Q: The target is the Regulator of ribonuclease activity B domain-containing protein from Rhodohalobacter barkolensis.

Target sequence: MKESPMDPIITNINREILEFIEQLDSDPDVERIITFWFYSNSEENIYRLAHHLQELSMKIGYCGKSCSDTHKYILISIKRLRPKIEMMNNLCTYFNEIAGRYDVAYDGWETQVEP

Starting minibinder: RIILVQVTVIVNGVRTTETVELPSLADLPIGFGPSLRRLARALEAEAEAEDDPRARRRVTLLAGRTADGDDVVVAIRIVEVRRR

Predicted structure:
Amino acid sequence: MKESPMDPIITNINREILEFIEQLDSDPDVERIITFWFYSNSEENIYRLAHHLQELSMKIGYCGKSCSDTHKYILISIKRLRPKIEMMNNLCTYFNEIAGRYDVAYDGWETQVEP
Amino acid sequence: RIILVQVTVIVNGVRTTETVELPSLADLPIGFGPSLRRLARALEAEAEAEDDPRARRRVTLLAGRTADGDDVVVAIRIVEVRRR
């Protein structure tokens, strides 16, 4: 089995956002709800990806039509975790790769912090 | 209505922070990709439903993409919602 190299854009972005979270976060031990965002113009492909993620026990927050002019469908998956750099790099790399297998675009992730 | 929002954008290592007044978060001068645009609408809806001043401290952080496909970090803090 071949391991894909990590995309340095993913790792740089994750480093920047996690440094920002550290500057804002007064409780470093809190697990946070992280949403991961995907989009596609193919209803079939985005639902196939959603079912795959459900088989991996991921929570699906939304899968359906979007308001975008360029992409008709959005998938939002949800994971509760402490967003540490190594874990986020691994997850984001995985989501980017798996989305590509379904011809779905992985767009990124979101969380909320109360300083 | 008017939304007072503090936004930080990091693109290519360049960090910019501005506070702006907008009728909608969709009017932010960022070339939003599809996910950031939907997130902005959701944040706006939550801010309209939320009257608790303590929620004004909440920062939403996104590692996502612009409409041109550039990778971006965006931090959004809704400071105030003024109703007219």

A: All structures and binding effects here are predictions, not measurements, and may be mistaken.

Q: What do the binder mutations R57F and L61H do?

A: Together they are computed to be strongly unfavorable. L61, on strand 3, nestles among target I17, F20, I21 and V113, while R57 hydrogen-bonds to the backbone of target P115. The variant cannot be placed reliably. Polar histidine probably suits that greasy patch poorly, though either mutation could be responsible.

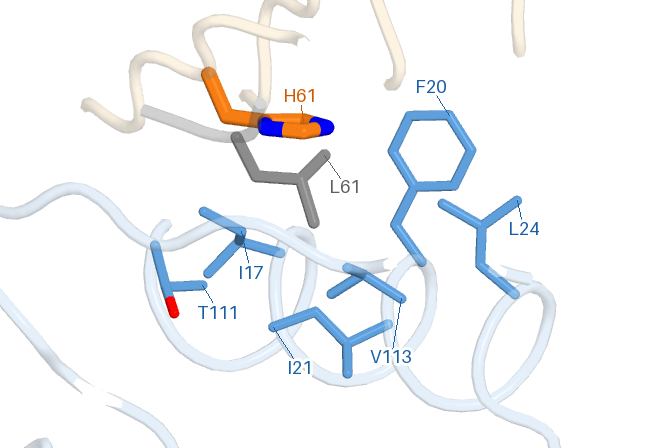
L61H overlaid on the earlier pose near I17, F20, I21 and V113, with the old side chain gray, the new one orange and target residues blue. These views use one predicted model apiece and draw its polar contacts as dashes; some don't hold up in repeat predictions, and the text doesn't count them.

Q: How about I10E, on strand 1?

A: By the model, it is far less likely to bind. I10 only grazes target E16, and no dependable pose emerges with glutamate. Repulsion between two neighboring acids is a plausible cause.

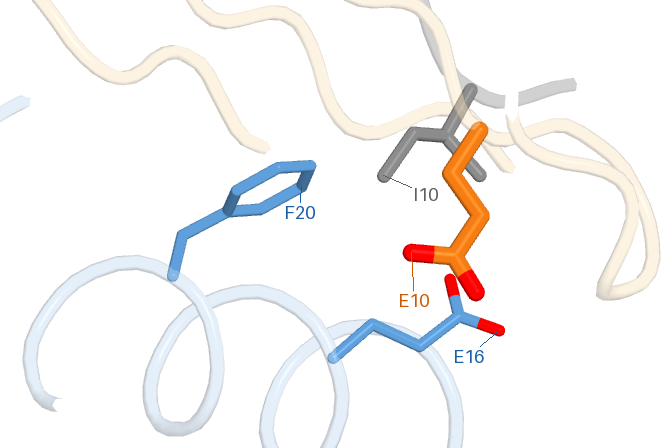
I10E beside target E16 and F20.

Q: And R58Q with R65L?

A: This pair is computed to be highly unfavorable, so the starting design remains the incumbent. Loop residue R58 forms a salt bridge with target E114, and R65 brushes target D107. The variant's placement is uncertain, but removing two positive charges near target acids may weaken the attraction.

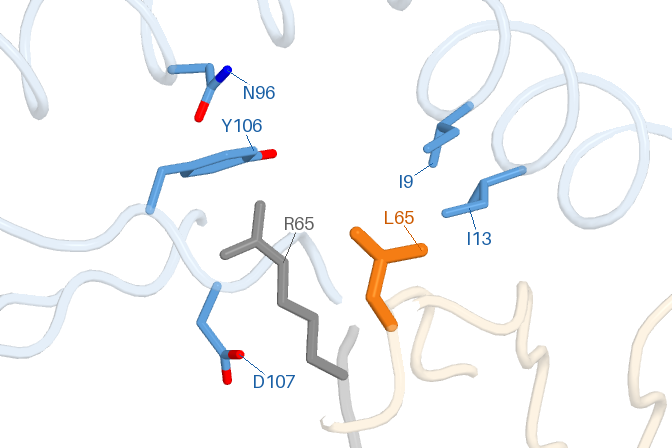
R65L with target I9, I13 and D107.

Q: What happens with R38D and R58K?

A: They are computed to be favorable, and both enter the incumbent. On helix 1, R38 lies against target W37, Y62 and I74. D38 trades Y62 for Y39, S66 and C67, hydrogen-bonding to Y39 and the C67 backbone. Nearby, binder R37 gains a salt bridge to target D69, and the backbone of binder P34 bonds to target Y39. K58 touches target E114 without the old salt bridge. The new network around the short aspartate seems the likelier benefit, but neither mutation is tested alone.

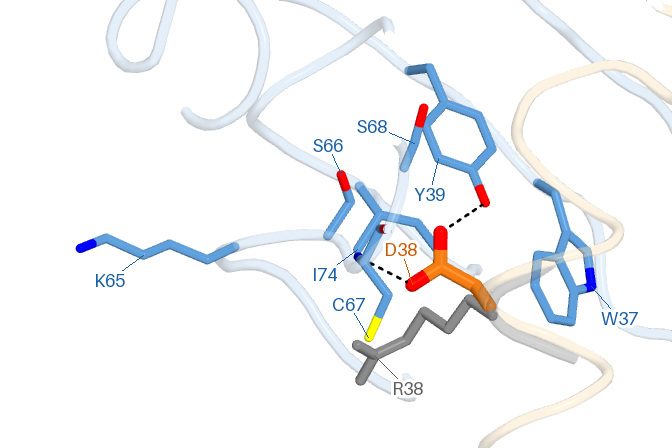
R38D among target W37, Y39, S66, C67 and I74.

Q: How does L43Q, on helix 1, fare?

A: The model makes it much less likely to bind. L43 has only a glancing contact with target Q112. Glutamine finds no lasting partner, and binder T60 stops resting against Q112. These small changes hardly explain the drop; perhaps leucine supports the binder's own fold.

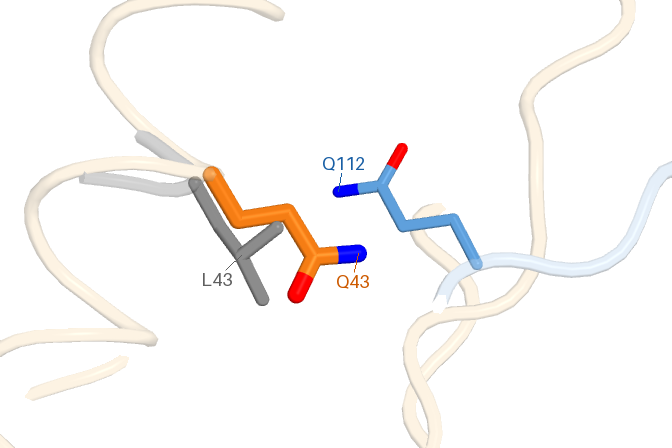
L43Q near target Q112.

Q: What about A63T, on strand 3?

A: This variant is more likely to bind, by the model, and becomes the incumbent. Alanine touches target I17 and W109 and pairs with the W109 backbone. Threonine keeps all that, reaches target I13 and adds another hydrogen bond to the W109 backbone. Its methyl and hydroxyl groups appear to suit a spot where hydrophobic side chains meet a strand edge, outweighing a lost backbone bond from binder S35 to target D107.

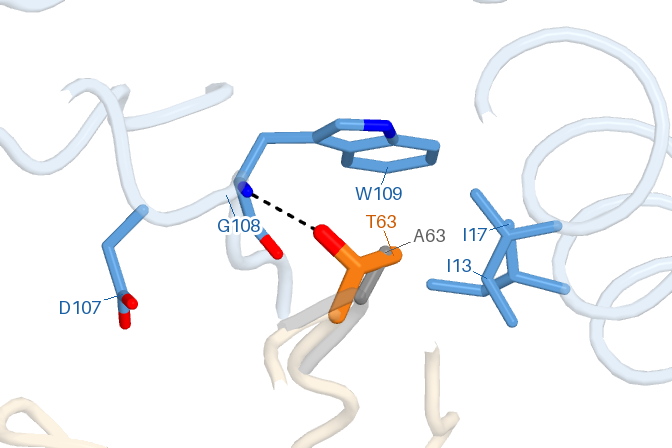
A63T against target I13, I17 and W109.

Q: What comes of I10M with D71P?

A: The combination is computed to be favorable, and both are carried forward. M10 meets target E16 and F20, as isoleucine does, and P71, on strand 4, keeps aspartate's neighbors, target I9 and I13. The unchanged partners leave the gain unexplained. Proline may suit two isoleucines better than a charge does, but methionine could also contribute.

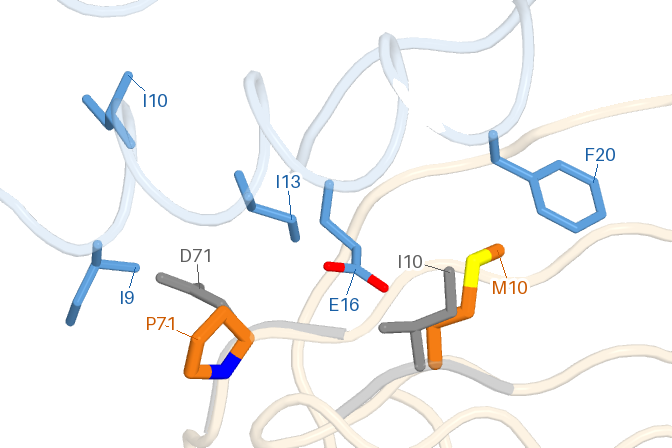
D71P and I10M with target I9, I13, E16 and F20.

Q: And S35N, on helix 1?

A: That is computed to be unfavorable. Like serine, asparagine contacts target W37 and Y39 and hydrogen-bonds to D107. Farther off, binder M10 loses target E16 and binder R65 loses target I9, although K58 gains a salt bridge to target E114. The larger side chain may shift the binder a little.

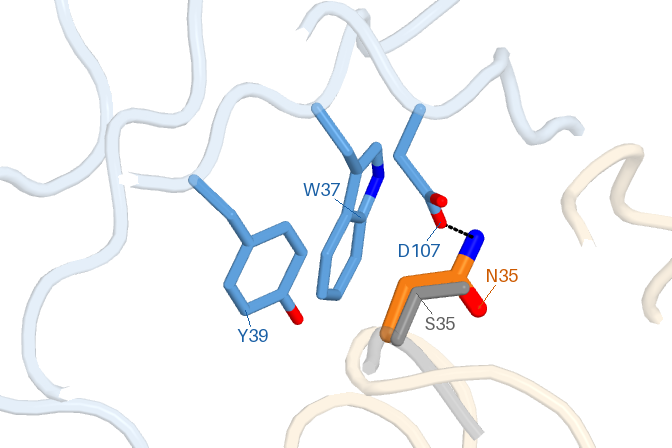
S35N beside target W37, Y39 and D107.

Q: What does T63I do?

A: Binding becomes far less likely, by the model, and no trustworthy pose is found. Isoleucine is branched like threonine, but bulkier and without the hydroxyl that bonds to the target W109 backbone. Since alanine also lacks that hydroxyl and is tolerated, crowding is probably part of the problem.

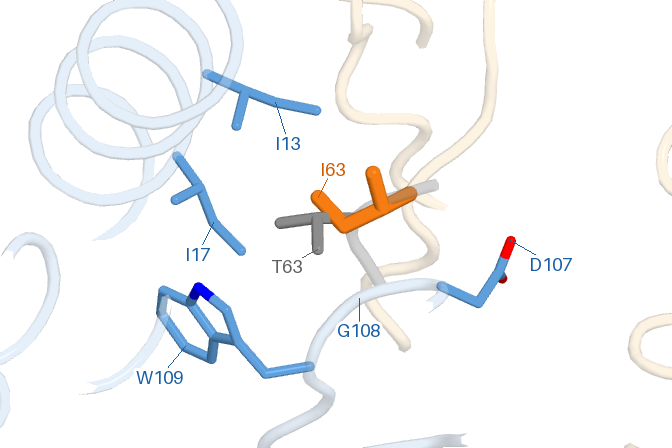
T63I overlaid on the earlier pose, near target I13, I17 and W109.

Q: How does the trial of L43K and K58N turn out?

A: It is computed to be very unfavorable. K43 skims target Q112, as leucine does. K58 lies along target Q112 and E114, whereas N58 only hydrogen-bonds to Q112, and binder E46 and T60 both lose their bonds to that glutamine. Asparagine may compete for it, but replacing L43 is already costly alone in L43Q.

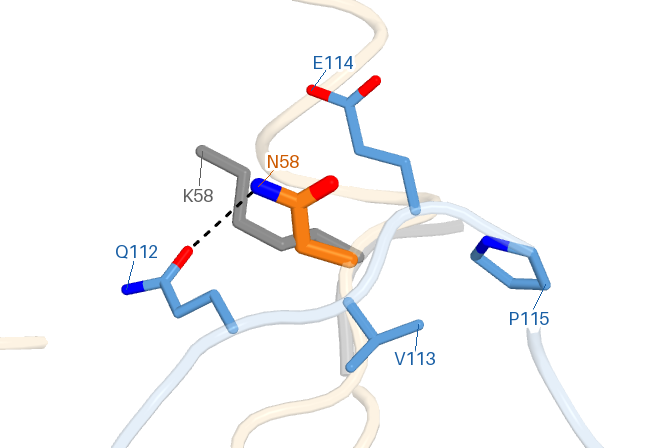
K58N with target Q112 and E114.

Q: What about L43Y plus V72D?

A: By the model, this design is much less likely to bind, and its position on the target is unresolved. In the incumbent, L43 and V72 scarcely reach target Q112 and I13, respectively. A bulky ring or a new charge might disturb the binder's internal packing.

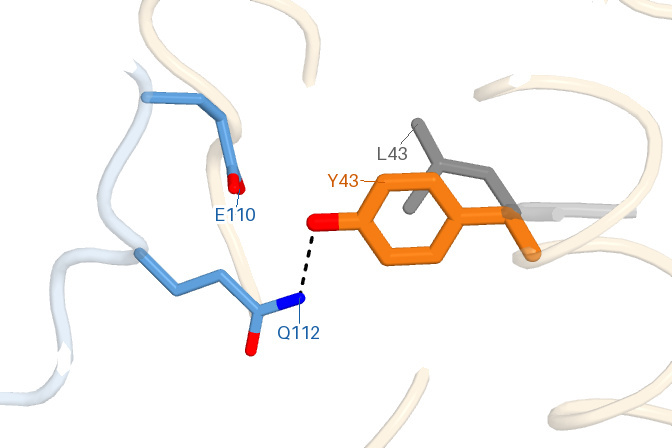
L43Y near target E110 and Q112.

Q: And P34R with R37N?

A: These are computed to be strongly unfavorable. In the loop before helix 1, R34 gains target W37 and a salt bridge to D107, but gives up proline's packing and backbone bond with Y39. N37 loses arginine's contact with target C67 and its salt bridge to D69. Binder S35 also lets go of D107, so the new ion pair apparently cannot repay the losses.

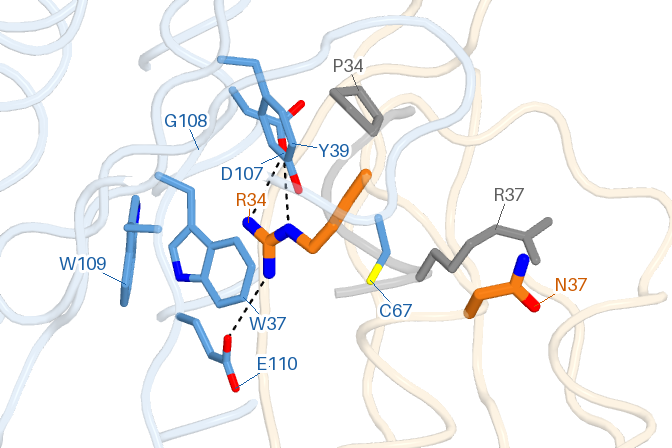
P34R and R37N with target W37, Y39, C67 and D107.

Q: What is the effect of P71F?

A: The model rates it far less likely to bind. Phenylalanine touches the same target residues, I9 and I13, while binder R65 loses I9 and binder V59 gains target P115. The contacts say little about why; the ring may be too large, or proline's rigid backbone may matter.

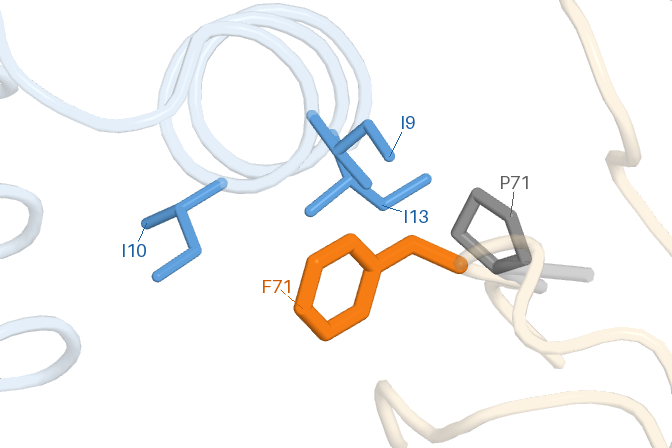
P71F against target I9 and I13.

Q: How do P34I and T63Y do together?

A: The result is computed to be highly unfavorable. Y63 retains threonine's neighbors and adds target G108, but both hydrogen bonds to W109 disappear. I34 picks up target H71 and loses the backbone bond to Y39. Tyrosine may wedge the paired strands apart, consistent with a size limit at 63, though the two effects are not separated.

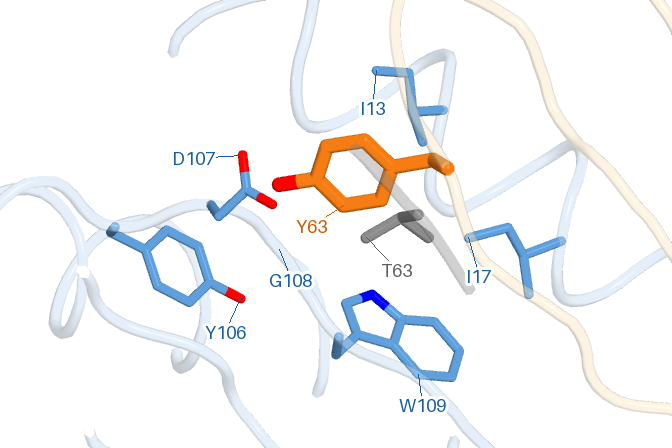
T63Y among target I13, I17, G108 and W109.

Q: What about R37Y and D38M?

A: They leave the design less likely to bind, by the model. Y37 still touches target C67 but cannot form the salt bridge to D69. M38 lies against target W37, Y62, I74 and I76, without aspartate's hydrogen bonds to Y39 and C67. This suggests that hydrophobic contact does not make up for the polar network here.

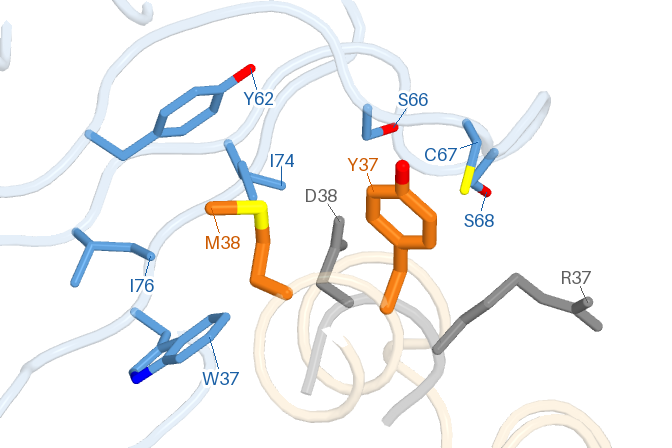
D38M and R37Y with target W37, Y62, C67, I74 and I76.

Q: And R57V with T60H?

A: That pair is computed to be very unfavorable. Position 57 stays at the fringe, near target V113 and P115. On strand 3, H60 hydrogen-bonds to target E110 in place of threonine's bond to Q112, and binder E46 and K58 lose their contacts with Q112 too. Disrupting that cluster is a reasonable explanation, though valine could also unsettle helix 2.

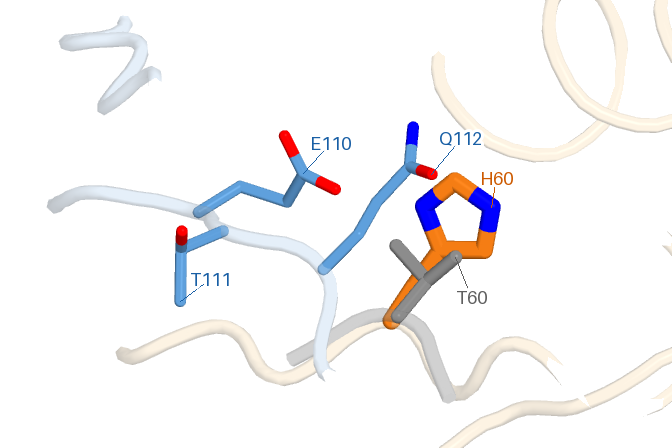
T60H beside target E110 and Q112.

Q: Which design comes out best overall?

A: The incumbent carrying I10M, R38D, R58K, A63T and D71P, which by the model is far more likely to bind than the start and has a confidently predicted interface.

Its sequence: RIILVQVTVMVNGVRTTETVELPSLADLPIGFGPSLRDLARALEAEAEAEDDPRARRKVTLLTGRTADGDPVVVAIRIVEVRRR

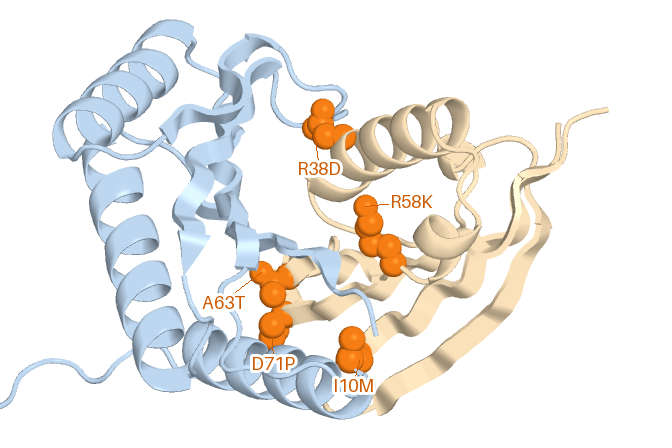
The final complex, with the target pale blue, the binder pale orange and side chains that differ from the start as orange spheres.

Q: What does this target want from a binder?

A: The predictions favor a strand that pairs with the target's backbone, with binder V59, L61 and T63 bonding to target V113, T111 and W109. Position 63 does best with threonine, small and able to add a hydrogen bond. Hydrophobic side chains at binder M10, L61, P71, V73 and A75 cover the target's helical face of I9, I13, I17, F20 and I21.

Around helix 1 they favor specific polar contacts: proline at 34 with its backbone bonded to target Y39, serine at 35 for D107, arginine at 37 for D69, and aspartate at 38 for Y39 and the C67 backbone. Binder E46, K58 and T60 gather around target Q112.

They disfavor bulk at binder positions 63 and 71, an acid at 10, and replacing L43, despite its slight contact with the target. Histidine at 60 or 61 and losing the positive charge at 58 also look risky, though that evidence comes only from paired mutations.